# Nanobody substitutions against a TusA family sulfurtransferase

The target is a sulfurtransferase TusA family protein from Alphaproteobacteria.

Target sequence: MQLDVSGHKCPIPVLRLRRIMEKMKPGHYVELKATDMMTLIDIPNFCRETGQKLVHTTETDKYIIFVIEKC

Starting nanobody, numbered sequentially along the chain: QVQLVESGGGLVQAGGSLKVSCAASGRTSSILVMAWFRQAPGKEREFVSGISLPGRTEYADSVKGRFTISRDNTKNTVSLQMDSLKPEDTAVYYCAAAPNLRERFVREEDYDYWGQGTQVTVSS

A model of the two together, with the target as the first chain:
């Protein structure tokens, strides 16, 4: 599952991630693409609070890409 | 340390089909992207197709509609189904794996692990 929140700022990225993950079955993955630097704090916090697994974070020149596993 | 082993290469007539596979072993939890590159004699190695752990796929324009990449995350294998093969598809096909998920999969420098390659030959 791919979720593009580039151009959006806090709190939109986390709110959209929460909404989509509520519908997901365990063992499935989200690729989240963001530009807001606050996502480097907010996404790990969301994963910890909700019990989801933050599998990987990649920072590029233009984007931050998160891989999140529904648990 | 990750090892990649390709299989399934061979000789096929133009218009035919072939499936190549790549099995990853070792520290596979660090693999976010698996991809196929190919190199024909006298040419530079080029991107063919890639697939991410979440399932996003990319294809070179020259293979779109003819090749299909798939990934089995439980077995850490990637396969490339090649249909409507042409003589210009003749190449050594290399499996590659990357530890980071970027927007595009085409850059060779993003891949830390490479297989030894499997020969695909398409005859007229």
């Amino acid at each position: 599952m791919q979720l593009d929140v580039s151009g959006h700022k806090c709190p939109i990225p986390v709110l959209r991630l929460r909404r989509i993950m509520e519908k997901m079955k365990p063992g499935h993955y989200v690729e989240l693409k963001a530009t807001d630097m606050m996502t480097l704090i907010d996404i790990p916090n969301f994963c910890r609070e909700t019990g989801q697994k933050l599998v990987h974070t990649t920072e590029t020149d233009k984007y931050i890409i998160f891989v999140i596993e529904k648990c | 340390q990750v090892q990649l082993v390709e299989s399934g290469g061979g000789l096929v007539q133009a218009g035919g089909s072939l499936k190549v596979s790549c099995a990853a072993s070792g520290r596979t939890s660090s693999i976010l992207v698996m991809a196929w590159f190919r190199q024909a004699p006298g040419k530079e190695r080029e991107f063919v197709s890639g697939i991410s752990l979440p399932g996003r796929t990319e294809y070179a324009d020259s293979v779109k509609g003819r090749f299909t990449i798939s990934r089995d995350n439980t077995k850490n294998t990637v396969s490339l189904q090649m249909d409507s093969l042409k003589p210009e598809d003749t190449a050594v096909y290399y499996c590659a794996a990357a530890p980071n998920l970027r927007e595009r999969f085409v850059r060779e420098e993003d891949y830390d692990y490479w297989g030894q390659g499997t020969q695909v030959t398409v005859s007229s």

All structures and binding effects here are computed, and only experiments could confirm them.

## The binder loops against the target's strands

What happens when the binder takes P54V, R56Y and N100S together? In CDR2, P54 rests against target Y29, E31 and V67, while R56 touches target Q2 and forms a salt bridge with E31. In CDR3, N100 hydrogen-bonds to target H56 and touches T58. Predicted binding is greatly reduced, with no reliable pose. Losing two polar links at once may be responsible.

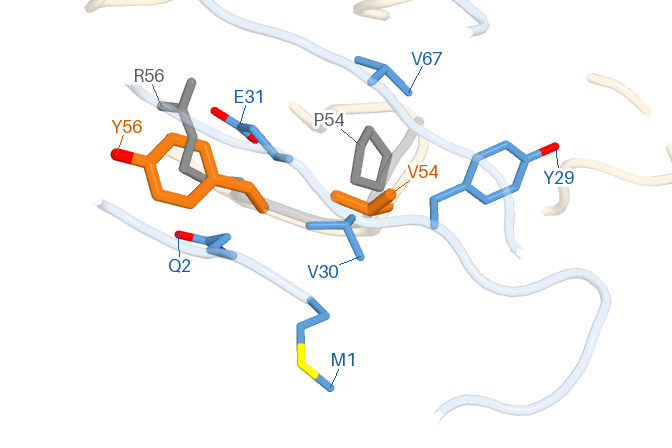
Binder P54V and R56Y, overlaid on the earlier pose near target Q2, Y29, E31 and V67, with old side chains gray, new ones orange and target residues blue. Each close-up shows one of several predicted models, with close polar atoms joined by dashes; a bond that most other predictions lack is treated as absent in the text.

How does the starting design respond to L32A? This CDR1 leucine lies against target H56 and V67. The variant is predicted to bind much worse, and its position on the target becomes uncertain. Alanine is probably too short to cover that patch.

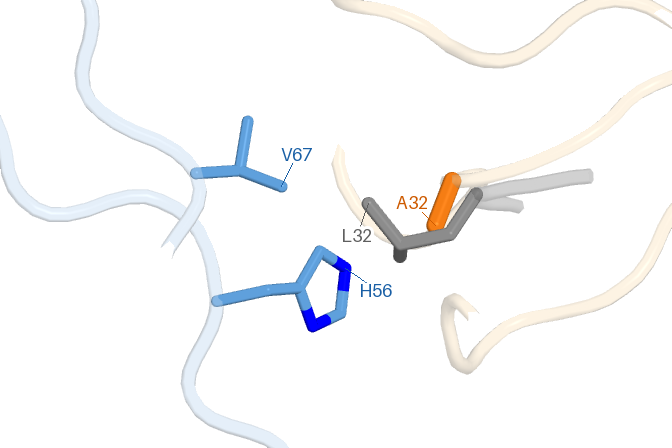
Binder L32A beside target H56 and V67.

What does P54V do alone, replacing the binder proline that meets target Y29, E31 and V67? It comes out behind in the prediction, without a dependable pose. Valine keeps the site nonpolar, but its branched side chain may fit poorly so close to the target's strands.

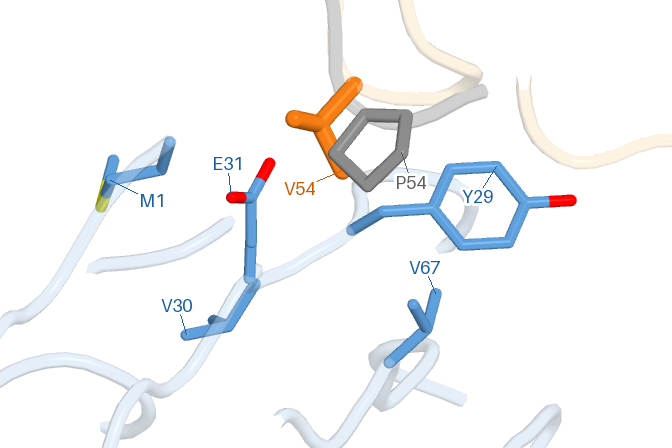
Binder P54V near target Y29, E31 and V67.

How do L32W, S52N and N100Q fare as a set? Binder L32 contacts target H56 and V67, S52 only grazes target E31, and N100 hydrogen-bonds to target H56. Predicted binding is sharply reduced, and no trustworthy complex emerges. All three side chains grow, so crowding is plausible, though none can be singled out.

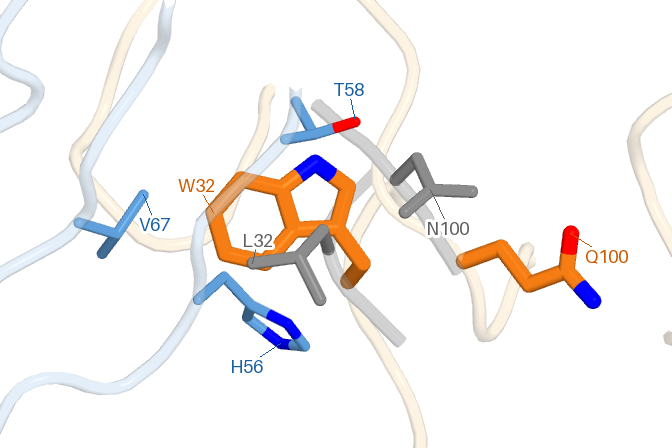
Binder L32W and N100Q near target H56, T58 and V67.

What about the nonpolar exchanges L32F, L53V and P54L? Binder L32 sits on target H56 and V67, L53 on target Y29, and P54 on target Y29, E31 and V67. This variant falls far behind in the prediction and cannot be placed with confidence. Shape seems to matter here as well as hydrophobicity.

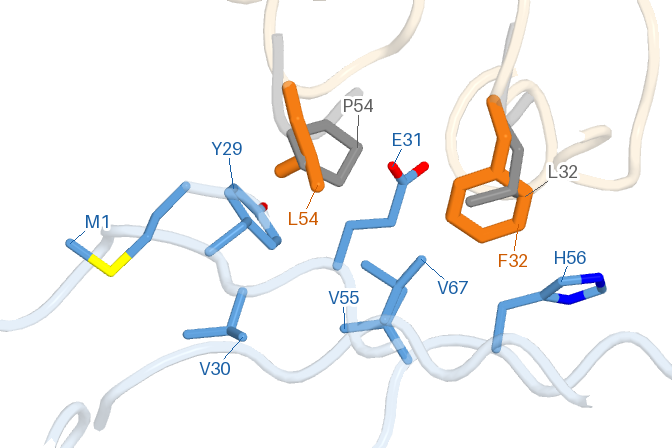
Binder P54L and L32F near target Y29, E31, H56 and V67.

What follows from L53I, P54S and D110E? Binder L53 and P54 both lean on target Y29, with P54 also meeting E31 and V67, while D110 in CDR3 has no lasting target contact. Predicted binding is improved, and this becomes the best design so far.

Binder I53 still meets Y29, and E110 makes no steady contact. S54 packs against target Y29 and E31, forms a backbone-to-backbone hydrogen bond with target M1, and hydrogen-bonds to Q2 and E31. Binder S52 gains a hydrogen bond to target E31 and binder E103 a backbone hydrogen bond with target Y63, although L32 loses V67. Serine offers a hydroxyl and a backbone NH that proline lacks, making it a likely contributor, but the three substitutions are not tested separately.

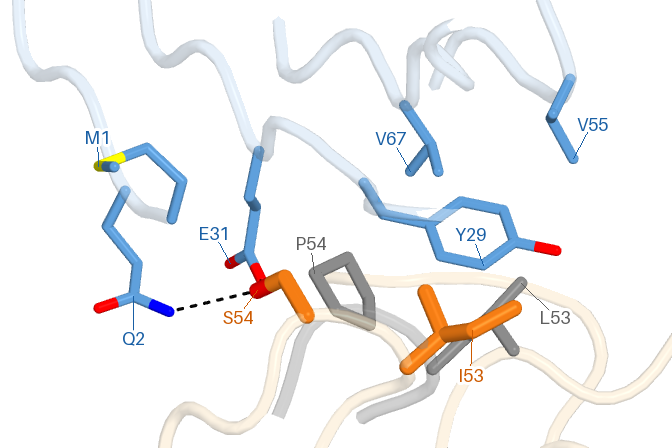
Binder P54S and L53I among target M1, Q2, Y29 and E31.

## The polar contacts of CDR2 and CDR3

With those three carried forward, what is the effect of I53L, G55E and E103D? Binder I53 rests on target Y29, and G55 hardly reaches target Q2. E103, in CDR3, forms a salt bridge with target K33 and both packs against Y63 and shares a backbone hydrogen bond with it. The variant is predicted to bind far worse.

L53 and E55 make much the same contacts as before, and D103 keeps the salt bridge and still hydrogen-bonds to Y63. Elsewhere, binder S52 and N100 lose their hydrogen bonds to target E31 and H56, and binder L101 leaves target I65. A shorter acid reaching for K33 might shift the loop, but either CDR2 change could also contribute.

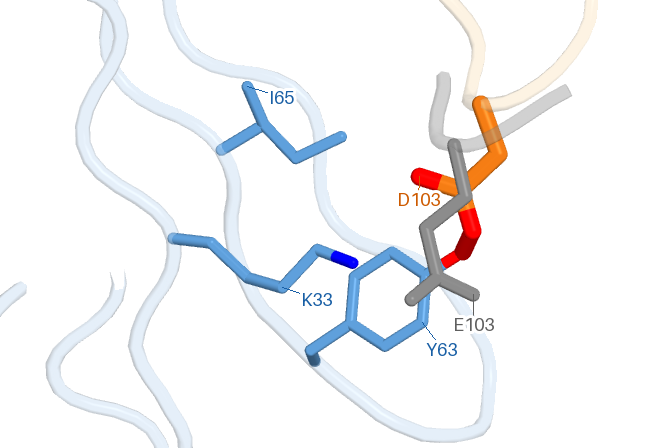
Binder E103D beside target K33, Y63 and I65.

Where do S54L, L101I and R102Y take the design? Binder S54 bonds to target M1, Q2 and E31. In CDR3, L101 packs against target E31 and I65 and has a backbone hydrogen bond with T58, which binder R102 also touches. Predicted binding is heavily reduced, leaving no credible pose. Leucine lacks serine's hydroxyl, a possible cause that this trial cannot separate from the CDR3 changes.

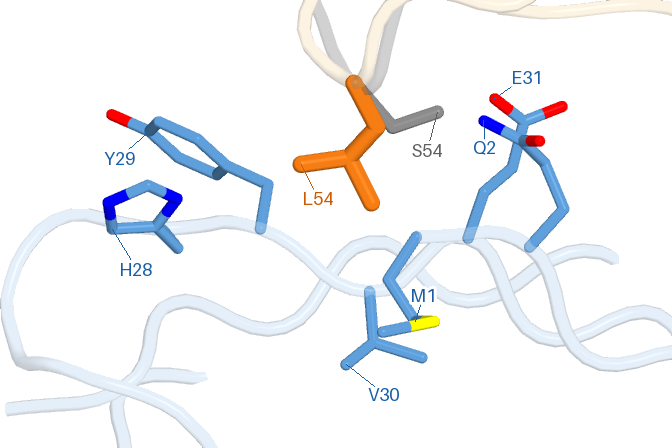
Binder S54L, overlaid on the earlier pose near target M1, Q2, Y29 and E31.

What does S54T change, given that the binder serine hydrogen-bonds to target M1, Q2 and E31? It comes out behind in the prediction. Threonine keeps those bonds and also touches target V30, and binder L101 reaches target V67, but binder S52 loses its hydrogen bond to E31. The added methyl may disturb a tight polar arrangement, and the new packing apparently does not compensate.

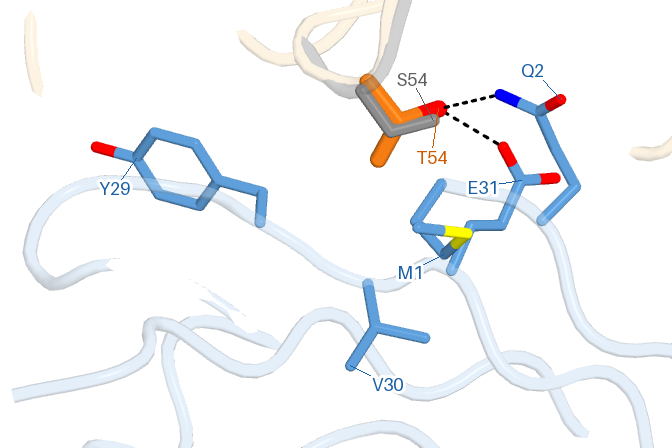
Binder S54T with target M1, Q2, Y29, V30 and E31.

How does CDR3 respond to N100S, L101G and E103G? Binder N100 bonds to target H56, L101 meets target E31, T58 and I65, and E103 engages target K33 and Y63. Predicted binding is much reduced, and the docking becomes unreliable. The substitutions strip away packing and a salt bridge, and two glycines probably loosen the loop.

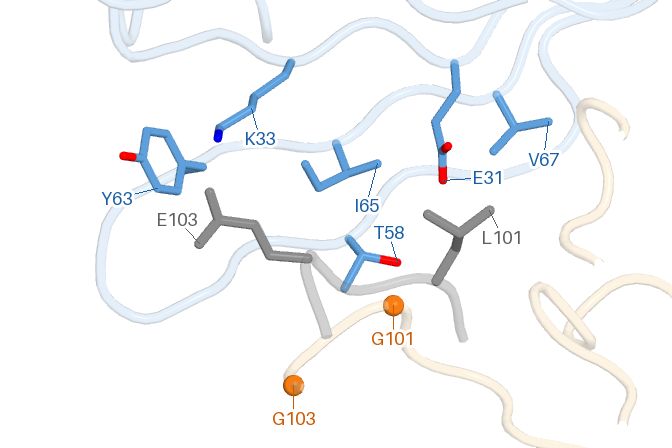
Binder L101G and E103G near target E31, K33, T58, Y63 and I65.

## The surface around target H56 and T58

What is the effect of R102Y alone, where the binder arginine lies against target T58? The variant is predicted to bind better and becomes the best design so far. Y102 keeps T58 and also reaches target T60 in the adjoining loop. A flat ring may cover this surface better than a flexible, charged chain.

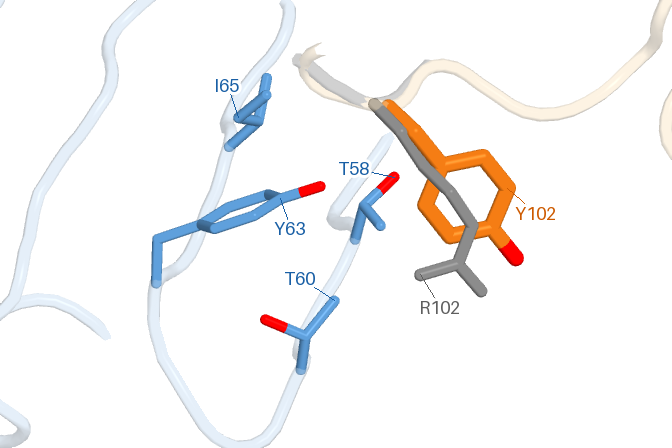
Binder R102Y near target T58, T60 and Y63.

With Y102 in place, how does L101K fare? The binder leucine packs against target E31 and I65, and its backbone bonds to T58. Predicted binding is greatly reduced, with no settled pose. Lysine could in principle pair with E31, but its charge is probably costly beside nonpolar I65 and near the target's own K33.

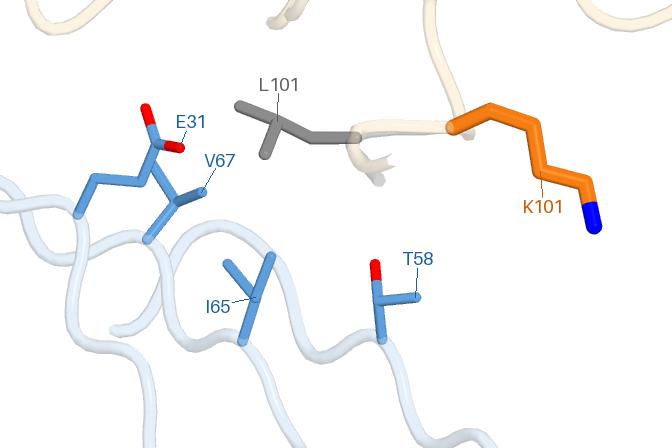
Binder L101K, overlaid on the earlier pose near target E31, T58, I65 and V67.

What happens with L32R, at the CDR1 leucine that now touches only target H56? It lands far behind in the prediction. R32 packs against H56 and hydrogen-bonds to it and to the backbone of target V55, while binder L101 gains a backbone hydrogen bond with H56. In CDR2, however, I53 moves from target Y29 to V67, and S54 loses its Y29 packing and one bond to target Q2. The long arginine seems to gain its bonds by displacing CDR2.

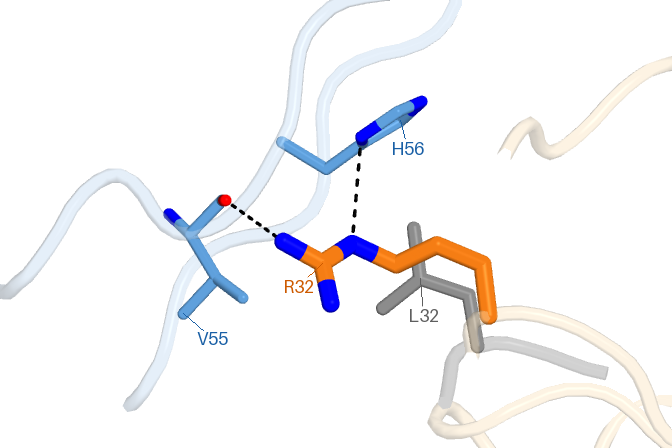
Binder L32R beside target V55 and H56.

What do S54L, N100T and E103D do together? Binder S54 bonds to target M1, Q2 and E31, N100 to target H56, and E103 to target K33 and Y63. The variant is predicted to bind much worse, and no convincing arrangement is found. Three polar anchors change at once, so their individual costs are unknown.

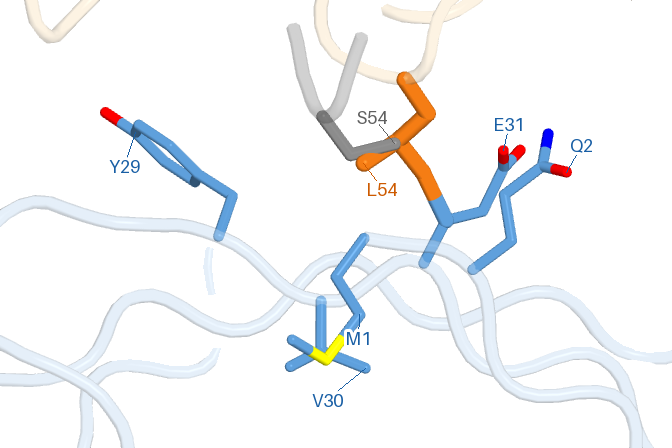
Binder S54L near target M1, Q2, Y29 and E31.

And L101I alone, at the binder leucine that contacts target E31, T58 and I65? Predicted binding is improved, and this is now the best design so far. I101 keeps the E31 packing and the backbone bond with T58 but no longer packs against I65, so the contacts do not explain the gain. Since R102Y and L101I have now each helped, S54L is the likeliest cause of the loss in the earlier trial that combined all three.

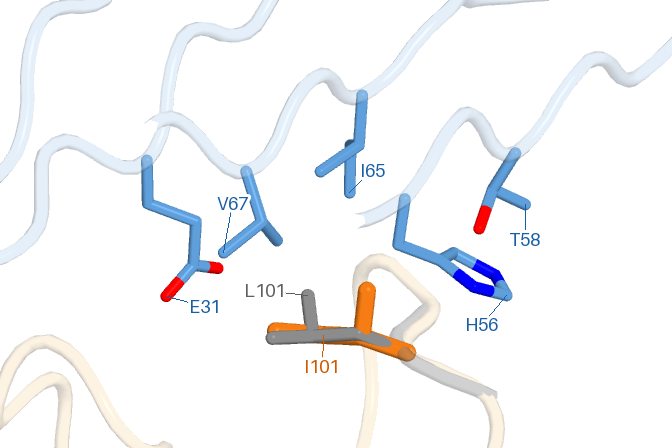
Binder L101I among target E31, H56, T58, I65 and V67.

## The surface around target Y29 and E31

With I101 retained, what comes of S52R, I53R and N100S? Binder S52 hydrogen-bonds to target E31, I53 rests on target Y29, and N100 bonds to target H56. Predicted binding is severely reduced, and the pose is uncertain. Two arginines may crowd CDR2 despite the nearby acid, and serine may be too short to reach H56.

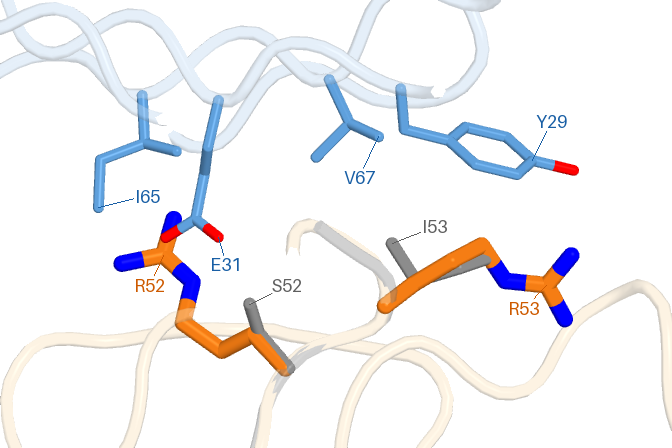
Binder I53R and S52R, overlaid on the earlier pose near target Y29 and E31.

What does R56P do to the binder position that touches target Q2 and pairs with E31? The design is predicted to bind far worse, with no dependable placement. Proline cannot form the salt bridge and also constrains the backbone, and either effect could account for the loss.

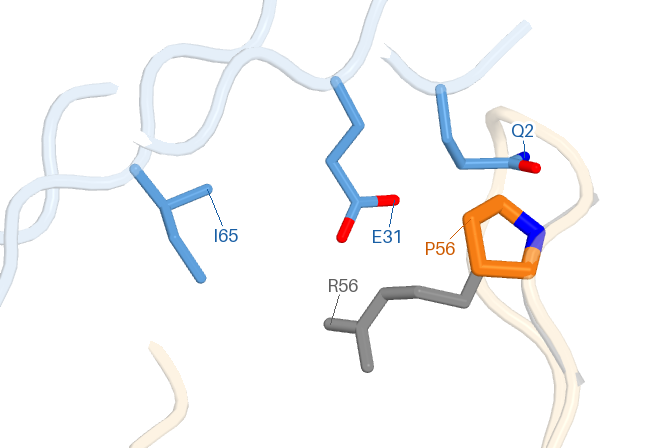
Binder R56P, overlaid on the earlier pose near target Q2 and E31.

How does the design respond to L32W, S54T and I101P? Binder L32 touches target H56, S54 bonds to target M1, Q2 and E31, and I101 meets target E31 and T58. The combination comes out far behind in the prediction and yields no reliable complex. S54T is already unfavorable alone, tryptophan may crowd H56, and proline may distort the backbone that bonds to T58.

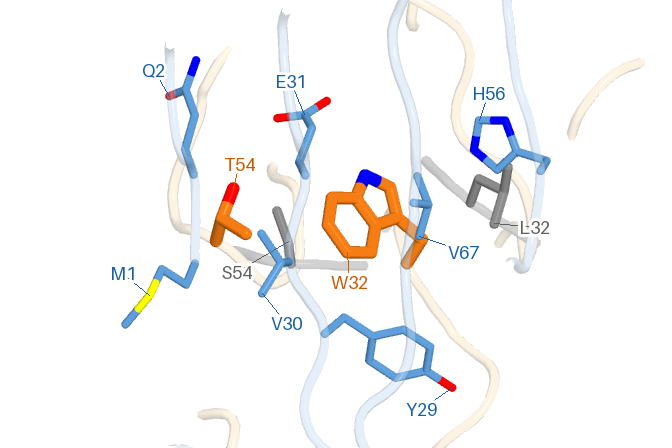
Binder S54T and L32W near target Q2, Y29, E31 and H56.

What about I53F, where the binder isoleucine lies against target Y29? Predicted binding is greatly reduced, and the binder has no well-defined position. Aromatic rings can stack, but this one may be too bulky to fit while neighboring S52 and S54 keep their hydrogen bonds.

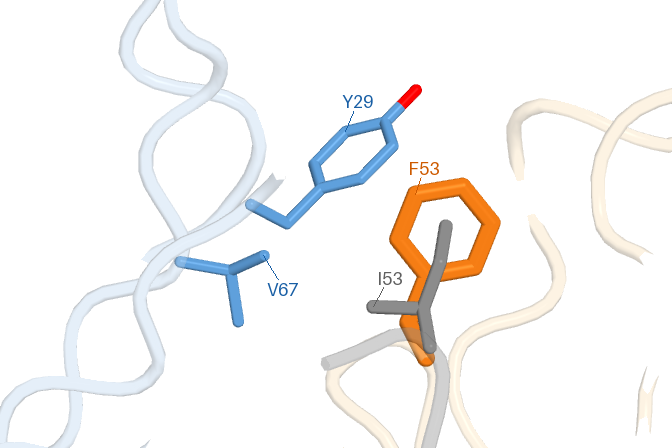
Binder I53F near target Y29 and V67.

## The whole interface

The overall best design carries L53I, P54S, L101I, R102Y and D110E. It is predicted to bind far better than the starting nanobody, and its interface is modelled with confidence.

Its sequence is: QVQLVESGGGLVQAGGSLKVSCAASGRTSSILVMAWFRQAPGKEREFVSGISISGRTEYADSVKGRFTISRDNTKNTVSLQMDSLKPEDTAVYYCAAAPNIYERFVREEEYDYWGQGTQVTVSS

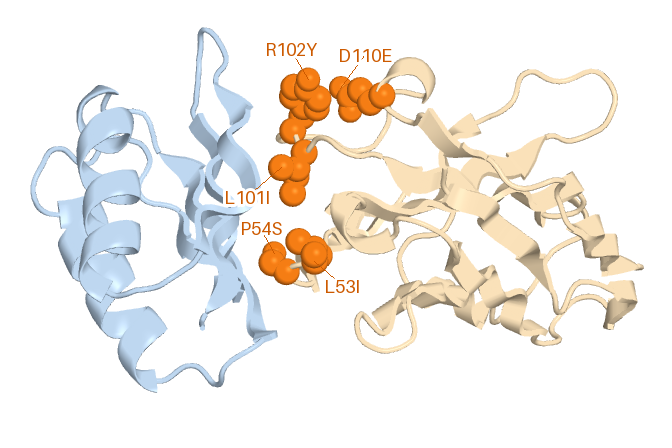
The final complex, with the target pale blue, the binder pale orange and side chains that differ from the start as orange spheres.

## What this target wants from a binder

The predictions favor a compact, polar CDR2 against the target's strands. Target E31 is central, taking hydrogen bonds from binder S52 and S54 and a salt bridge from binder R56. Position 54 also bonds to target M1 and Q2 and does best as serine, with even threonine behind it. Target Y29 suits a medium aliphatic side chain at binder position 53, here isoleucine.

At target H56, the predictions favor leucine at binder position 32 and a hydrogen bond from binder N100, although that asparagine is only ever changed alongside other residues. The rest of CDR3 does best with isoleucine at 101 against target E31 and T58, tyrosine at 102 on T58, and glutamate at 103 engaging target K33 and Y63. Binder E110 has no evident role at the interface.

The predictions argue against alanine or arginine at binder position 32, phenylalanine at 53, branched side chains at 54, proline at 56 and lysine at 101. New contacts that come at the expense of the CDR2 hydrogen bonds are also best avoided.